# Filling a Greasy Groove Between Opposite Charges

## The groove and its neighbours

The target is a nuclear transport factor 2 family protein from a Betaproteobacteria bacterium. Its binding site poses a mixed problem. Valine and tryptophan side chains offer a greasy, partly aromatic surface, while an arginine and a glutamate place opposite charges beside it. A binder must cover the first without leaving the second badly matched.

Every structure, gain, loss and neutral result described here is a computational estimate, not a measurement.

Target sequence: MLVALLVVGCSRTDPEKALRAAVAEMESAVKARDNARLMNFLASDFSRSGAGGMTKDEARRTVGAVFLTNPNIYVNATIRELEFTGSEAKVRITVIAGGGSGIIPERAQSWDFNTRWRFEKDKWWIERAEWTELL

The binder is a nanobody, and numbering runs sequentially along each chain.

Starting binder: EVQLVESGGGLVQAGGFLRLSCELRGSTFSTSNMAWFRQAPGKEREFVAGMSPSGIPVEFVKGRFTISRDNAKSTVYLQMSSLKPEDTAIYFCARARSMFDLFGGEENFYWGRGTQVTVSS

Predicted starting complex, target first:
Amino acid sequence: MLVALLVVGCSRTDPEKALRAAVAEMESAVKARDNARLMNFLASDFSRSGAGGMTKDEARRTVGAVFLTNPNIYVNATIRELEFTGSEAKVRITVIAGGGSGIIPERAQSWDFNTRWRFEKDKWWIERAEWTELL
Amino acid sequence: EVQLVESGGGLVQAGGFLRLSCELRGSTFSTSNMAWFRQAPGKEREFVAGMSPSGIPVEFVKGRFTISRDNAKSTVYLQMSSLKPEDTAIYFCARARSMFDLFGGEENFYWGRGTQVTVSS
Repeated sequence: MLVALLVVGCSRTDPEKALRAAVAEMESAVKARDNARLMNFLASDFSRSGAGGMTKDEARRTVGAVFLTNPNIYVNATIRELEFTGSEAKVRITVIAGGGSGIIPERAQSWDFNTRWRFEKDKWWIERAEWTELL
Repeated sequence: EVQLVESGGGLVQAGGFLRLSCELRGSTFSTSNMAWFRQAPGKEREFVAGMSPSGIPVEFVKGRFTISRDNAKSTVYLQMSSLKPEDTAIYFCARARSMFDLFGGEENFYWGRGTQVTVSS
């Protein structure tokens, strides 16, 4: 009883576990081609930094185009680095994805994503991202 | 070498029609993702429409622009209707390895030289 009370009363947010779960849920949304579920991780002020900027609405449309034209999607997202600063996080993620209509993906591509997240309203949101293709 | 040959641009009055054509040379058309982009003066190049190799269209100018393909002619078309002055731009045909290239930079595409579309009010 005392140990159970200490565990409940000493429960704290595990930001690493929550953020890894968010990335896994985003990967699952991509596999399911569920654009709405994927976009729910982007903050309303989301933007791509660097060349070619992209707003949340542009990301939604672009992902929608990819999902529509690729009825089968393979994706793997691997966290390479994870750094917390208060209610913010920087997460570097390697993403490998490919599409097509057959058993073997027609083409796989990979990217190095550098993402900035904020914790707000009991949830982690991606507010900023930058990416470069690795292959 | 991969080449994209655009045609069909020009000056048209608002409410008018144009059909842009783009022939792909030097690569296999039947396996190519084809796209149309446009660039208005002072703006960044933006995606307009795309067509997967299997014939799935994506059209960002809903209800006014329609993309189609003719595999026998290795050609993709952009049928433009109800044209507005804000449609004035250089229209570029593009060939991509996959639609995932929409997340990449301009270097991920093979580009045509572009064709001017001017819509007068």

In the starting model, the CDR3 loop does most of the work. Binder F100 sits among target V66, I73, A97 and W111, and F103 lies against T62, V63, V66 and W131. Binder R97 forms a salt bridge with E133, though it also sits near the like-charged R107. From CDR2, I56 and V58 cover L68, with V58 also reaching A65.

## The CDR2 rim and the ends of CDR3

Trial 1 tests I56→V/E106→F/E107→R. Basically, I56→V/E106→F/E107→R pushes predicted binding sharply downward, so the starting binder remains the current lead. There, I56 lies against target L68, while E106 and E107 have no steady contact. The variant has no trustworthy modelled pose, so its new contacts cannot be read, and the loss cannot be divided among the three replacements.

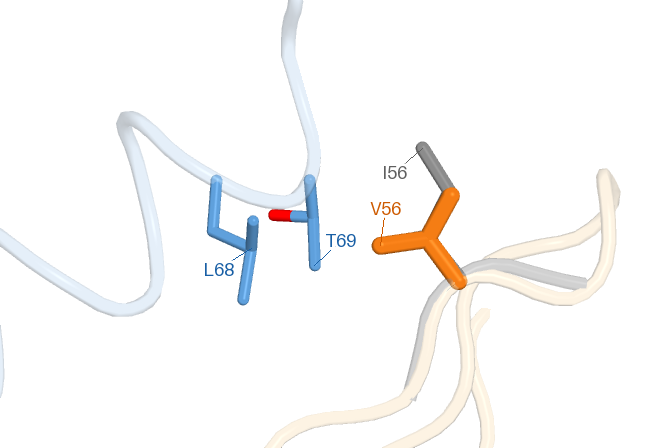
I56→V beside target L68 and T69, with the old side chain gray, the new one orange and the target blue. Each close-up shows one of several predicted models, with close polar atoms joined by dashes; the text goes by what most predictions agree on, which may be fewer bonds.

Trial 2 tests P57→V/R97→N/F100→Q. Once this variant is considered, binding is expected to decrease greatly relative to the current lead, which stands. P57 only grazes L68, but R97 pairs with E133 and F100 fills a largely greasy pocket. Polar glutamine probably suits that pocket poorly, and asparagine lacks arginine's charge. The model settles on no reliable pose, so each replacement's share is unknown.

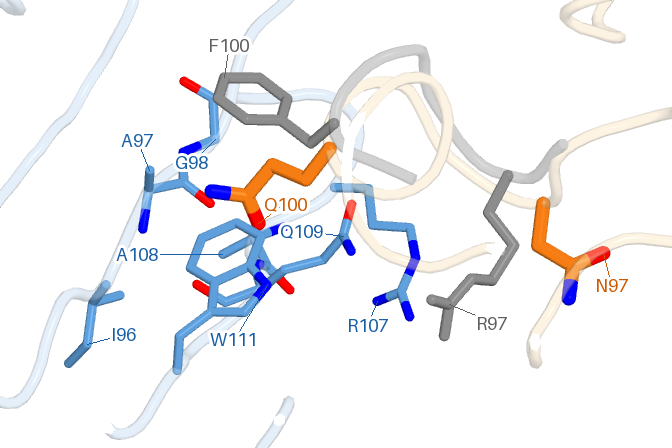
F100→Q and R97→N laid onto the earlier pose, near target A97, G98, R107, Q109 and W111.

Trial 3 tests E107→R alone. E107→R probably impairs predicted binding, and by a large margin; the lead is unchanged. This reverses a charge at a binder position with no steady target contact. The variant's pose is too uncertain to interpret, and the known contacts do not explain the fall.

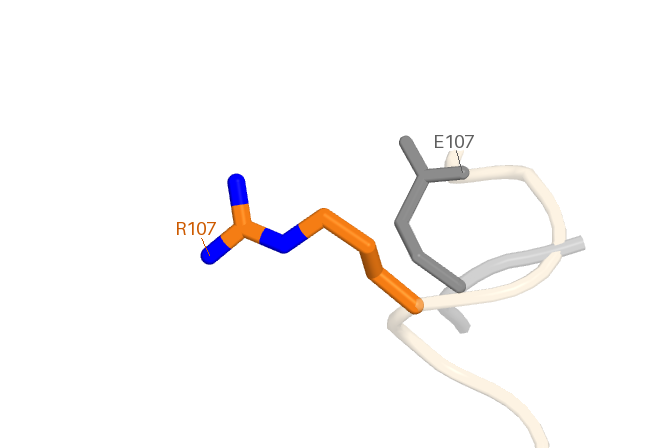
E107→R laid onto the earlier pose, with no target residue close enough to be drawn.

Trial 4 tests I56→S/R97→Q/M99→H. Following these replacements, the binder is predicted to bind the target far less tightly, and the lead stays. Before the change, I56 covers L68, M99 covers V66 and T69, and R97 pairs with E133. Serine and histidine are more polar than the residues they replace, and glutamine has no charge to offer E133; together these losses are a plausible cause. No dependable pose emerges to confirm it.

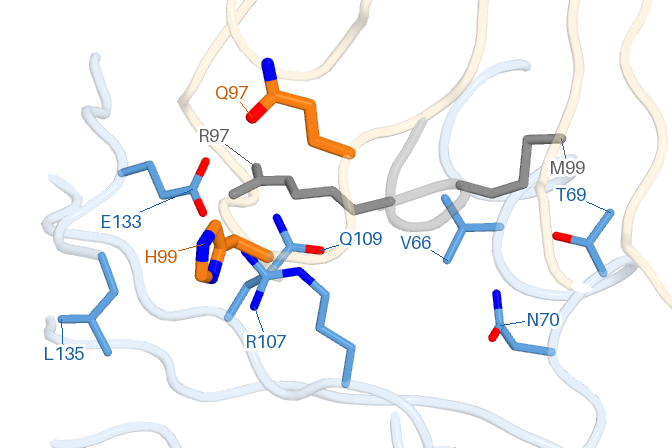
R97→Q and M99→H laid onto the earlier pose, near target V66, T69, R107, Q109 and E133.

## The aromatic heart of CDR3 and the CDR2 edge

Trial 5 tests F100→Y/L102→T/N108→R. Basically, the trio pushes predicted binding steeply downward, and the lead holds. In the lead, F100 occupies its greasy pocket, L102 lies on T62, and N108 hydrogen-bonds to E133. Tyrosine keeps the ring but adds a polar hydroxyl, which may fit that pocket less well. With no clear pose and three replacements, this remains tentative.

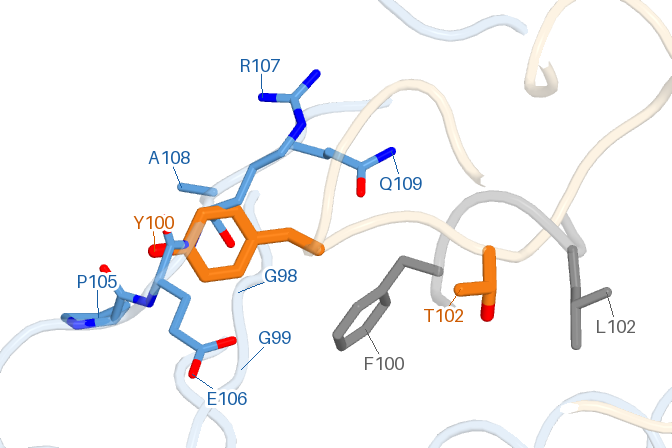
F100→Y and L102→T laid onto the earlier pose, near target G98, G99, R107 and Q109.

Trial 6 tests I56→V alone. Once the I56→V variant is considered, binding is expected to decrease greatly relative to the current lead, which is kept. Valine is slightly smaller than isoleucine but similarly greasy, so the change looks mild beside L68. The modelled pose is unreliable, and the contacts do not account for so large a loss.

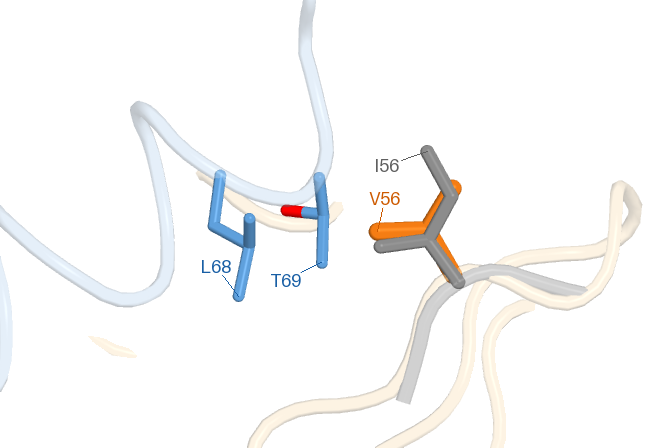
I56→V laid onto the earlier pose, near target L68 and T69.

Trial 7 tests P57→K. P57→K probably impairs predicted binding, again severely, and the lead does not change. P57 makes only glancing contact with L68. Lysine's charge may be unwelcome near that greasy residue, but so slight a contact hardly explains the size of the drop, and the variant yields no pose worth reading.

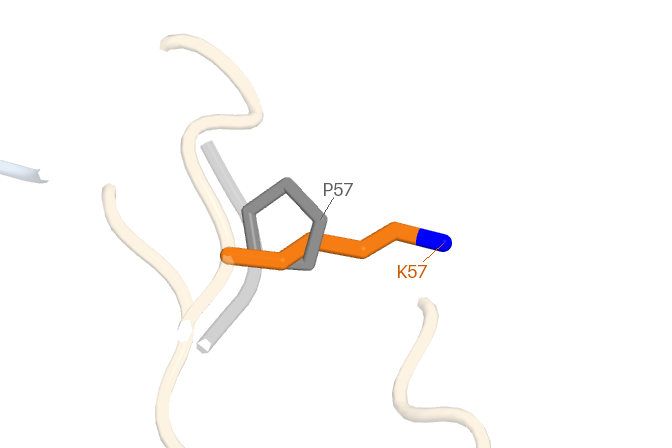
P57→K laid onto the earlier pose, with no target residue close enough to be drawn.

Trial 8 tests I56→V/A96→F/E107→R. Following these replacements, the binder is predicted to bind the target far more tightly, and all three are carried forward in a new lead. V56 now covers A65, L68 and T69, where I56 met only L68. R107 of the binder lies against target L135, while F96, like A96, has no steady contact. Elsewhere, the backbone of E59 gains a hydrogen bond to R61. V58 loses A65, and F103 loses V66.

The broader cover around V56 may contribute. Yet I56→V and E107→R each fail alone in the starting binder's predictions, so the gain belongs to the combination, and A96→F has no separate test.

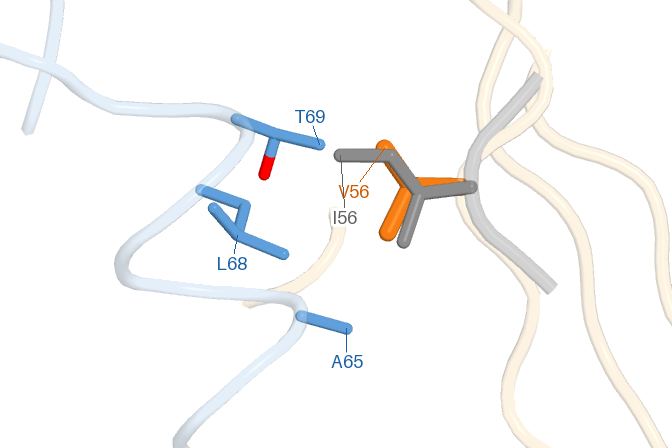
I56→V, with the old binder laid onto the new pose, near target A65, L68 and T69.

## Beside the two tryptophans

Trial 9 tests V56→I/F103→L/R107→D. Basically, this set pushes predicted binding sharply downward, leaving the lead in place. In that lead, F103 touches M54, T62, V63, W111 and W131, and its backbone hydrogen-bonds to W111. Leucine has no aromatic ring to set against the tryptophans, a likely handicap. The pose is not dependable, however, and the other two replacements could also be responsible.

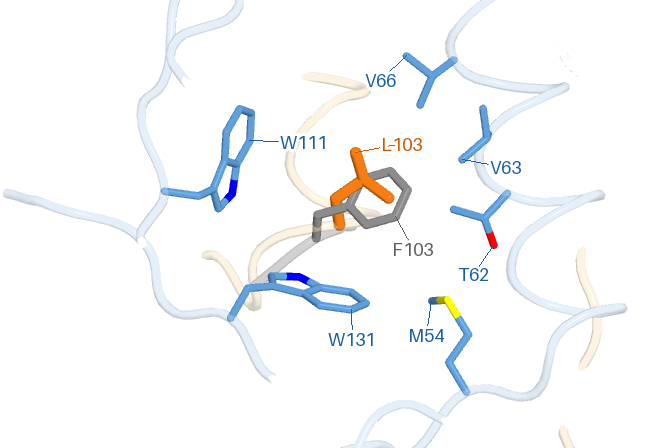
F103→L near target M54, T62, V63, V66, W111 and W131.

Trial 10 tests G104→S. Once the G104→S variant is considered, binding is expected to decrease greatly relative to the current lead, which is retained. G104 brushes W131 and E133; S104 brushes only E133, and the whole pose shifts. Binder K62 moves away from like-charged R61, and D101 away from like-charged E133, changes that should help if anything. The added side chain may disturb how the loop settles, but the contacts alone do not explain the loss.

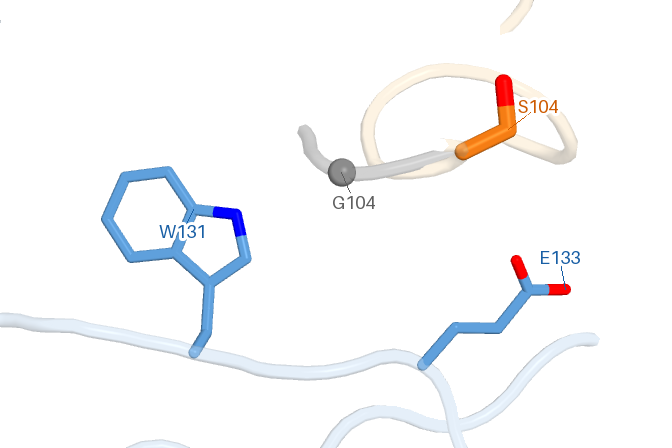
G104→S near target W131 and E133.

Trial 11 tests E106→F. E106→F probably improves predicted binding, by a clear margin, and the replacement joins the lead. Neither E106 nor F106 has a steady target contact. Instead, M99 adds A65 to its contacts, and the backbone of F103 adds a hydrogen bond to W131. The benefit is therefore probably indirect, through the way the loop sits.

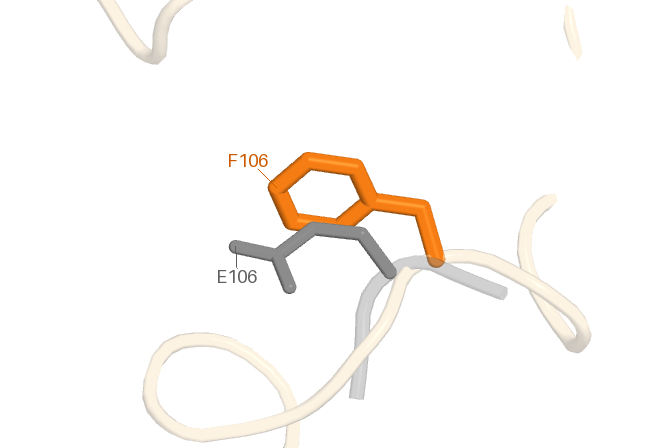
E106→F, with no target residue close enough to be drawn.

Trial 12 tests D101→E/F103→L/G104→L. Following these replacements, the binder is predicted to bind the target far less tightly, so none is kept. E101 exchanges a hydrogen bond to Q109 for a salt bridge with R107, and L104 gains contact with W111, F113 and W131. Meanwhile, L103 loses both tryptophans and its backbone hydrogen bonds to them. Those losses may outweigh the gains, though the trial cannot separate the three effects.

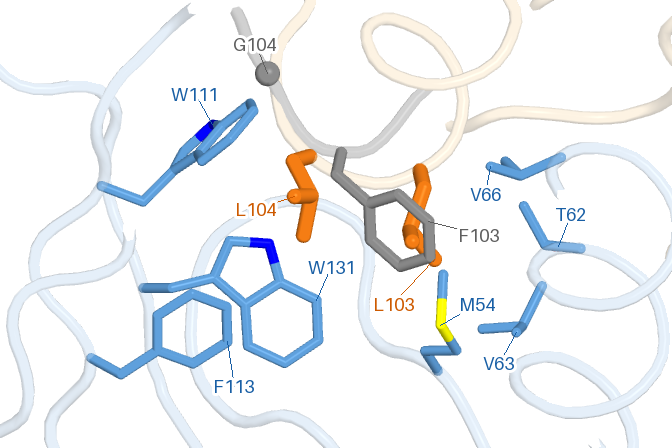
F103→L and G104→L near target M54, T62, V63, W111, F113 and W131.

Trial 13 tests F103→L alone. Basically, F103→L pushes predicted binding far downward, and the lead stands. L103 keeps T62 but loses its side-chain contacts with M54, V63, W111 and W131. Its backbone bonds to R48 and W131 rather than W111 and W131. Here the leucine is isolated: it is smaller and not aromatic, and probably cannot replace phenylalanine beside the tryptophans.

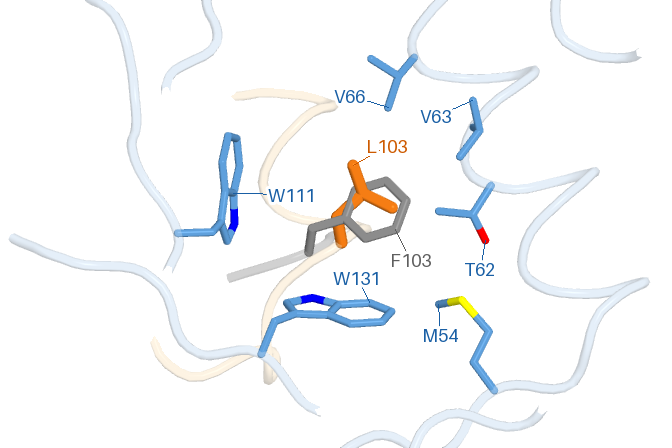
F103→L near target M54, T62, V63, V66, W111 and W131.

## Loop backbone and charged border

Trial 14 tests S52→M/G104→L/G105→P. Once this variant is considered, binding is expected to decrease greatly relative to the current lead, which remains. S52 and G104 make only light contact, but the backbone of G105 hydrogen-bonds to E133. Proline stiffens a backbone and may cost that bond. No convincing pose is available to check this, and the replacements are not separated.

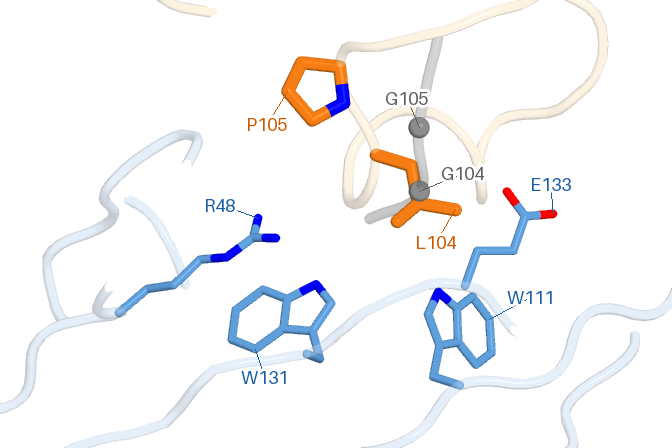
G104→L and G105→P near target R48, W111, W131 and E133.

Trial 15 tests V58→W/R97→N/M99→V. This trio probably impairs predicted binding, by a large margin, and the lead is retained. V58 lies on R61, R97 on R107, and M99 on A65, V66 and T69. Valine is shorter than methionine and may cover that patch less fully. The modelled pose is too doubtful to assign blame.

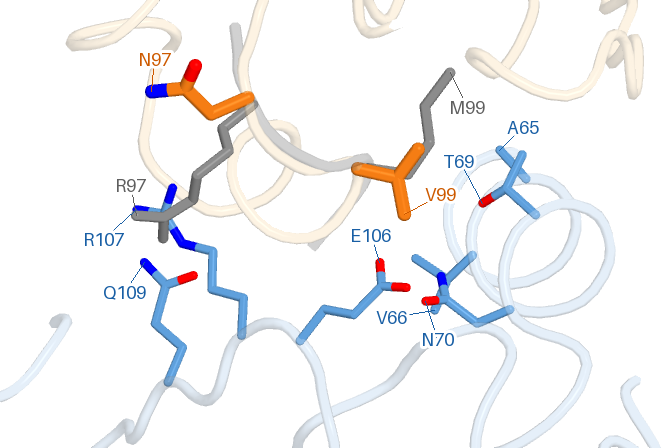
M99→V and R97→N near target A65, V66, T69, R107 and Q109.

Trial 16 tests R107→K. Following R107→K, the binder is predicted to bind the target about as tightly as the current lead, which is not replaced. K107 loses the contact with L135, and binder K62 no longer sits near R61. Lysine keeps the positive charge, which may matter more here than touching L135.

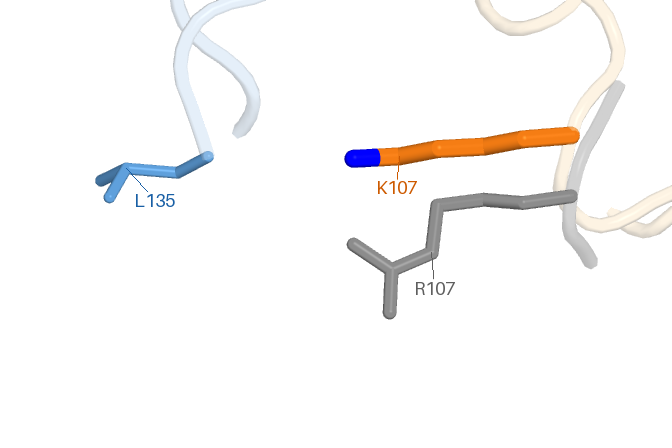
R107→K near target L135.

The best design overall is therefore the lead from trial 11, which carries I56→V, A96→F, E106→F and E107→R. It is predicted to bind far more strongly than the starting binder.

Final binder: EVQLVESGGGLVQAGGFLRLSCELRGSTFSTSNMAWFRQAPGKEREFVAGMSPSGVPVEFVKGRFTISRDNAKSTVYLQMSSLKPEDTAIYFCARFRSMFDLFGGFRNFYWGRGTQVTVSS

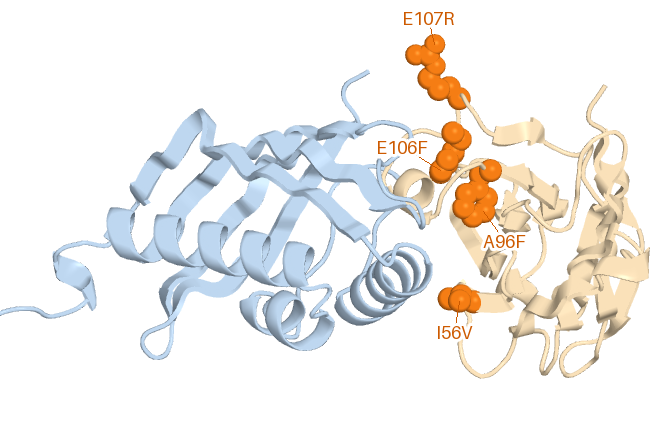
The whole final complex, with the target pale blue, the binder pale orange and the changed side chains as orange spheres.

## What this target wants from a binder

The predictions most clearly favor phenylalanine at binder position 103, set against W111 and W131; leucine is predicted to fail there even alone. They also favor keeping F100 in its greasy pocket and M99 over A65, V66 and T69, although changes at both were tested only in company.

At position 56, a compact greasy residue suits A65, L68 and T69, but valine is predicted to help only alongside A96→F and E107→R. Position 107 accepts arginine or lysine in the final setting, whereas arginine alone is predicted to harm the starting binder. Phenylalanine at 106 is expected to help the later lead without touching the target.

Glycine looks the safer choice at 104, since serine alone is predicted to be costly, and perhaps at 105, where proline was tried only in company. Near R107 and E133, the predictions favor keeping R97 and D101, with less certainty because their replacements always came with others. The broad caution is to avoid polar groups in the greasy pocket, and not to assume that a replacement will behave the same way in a different background.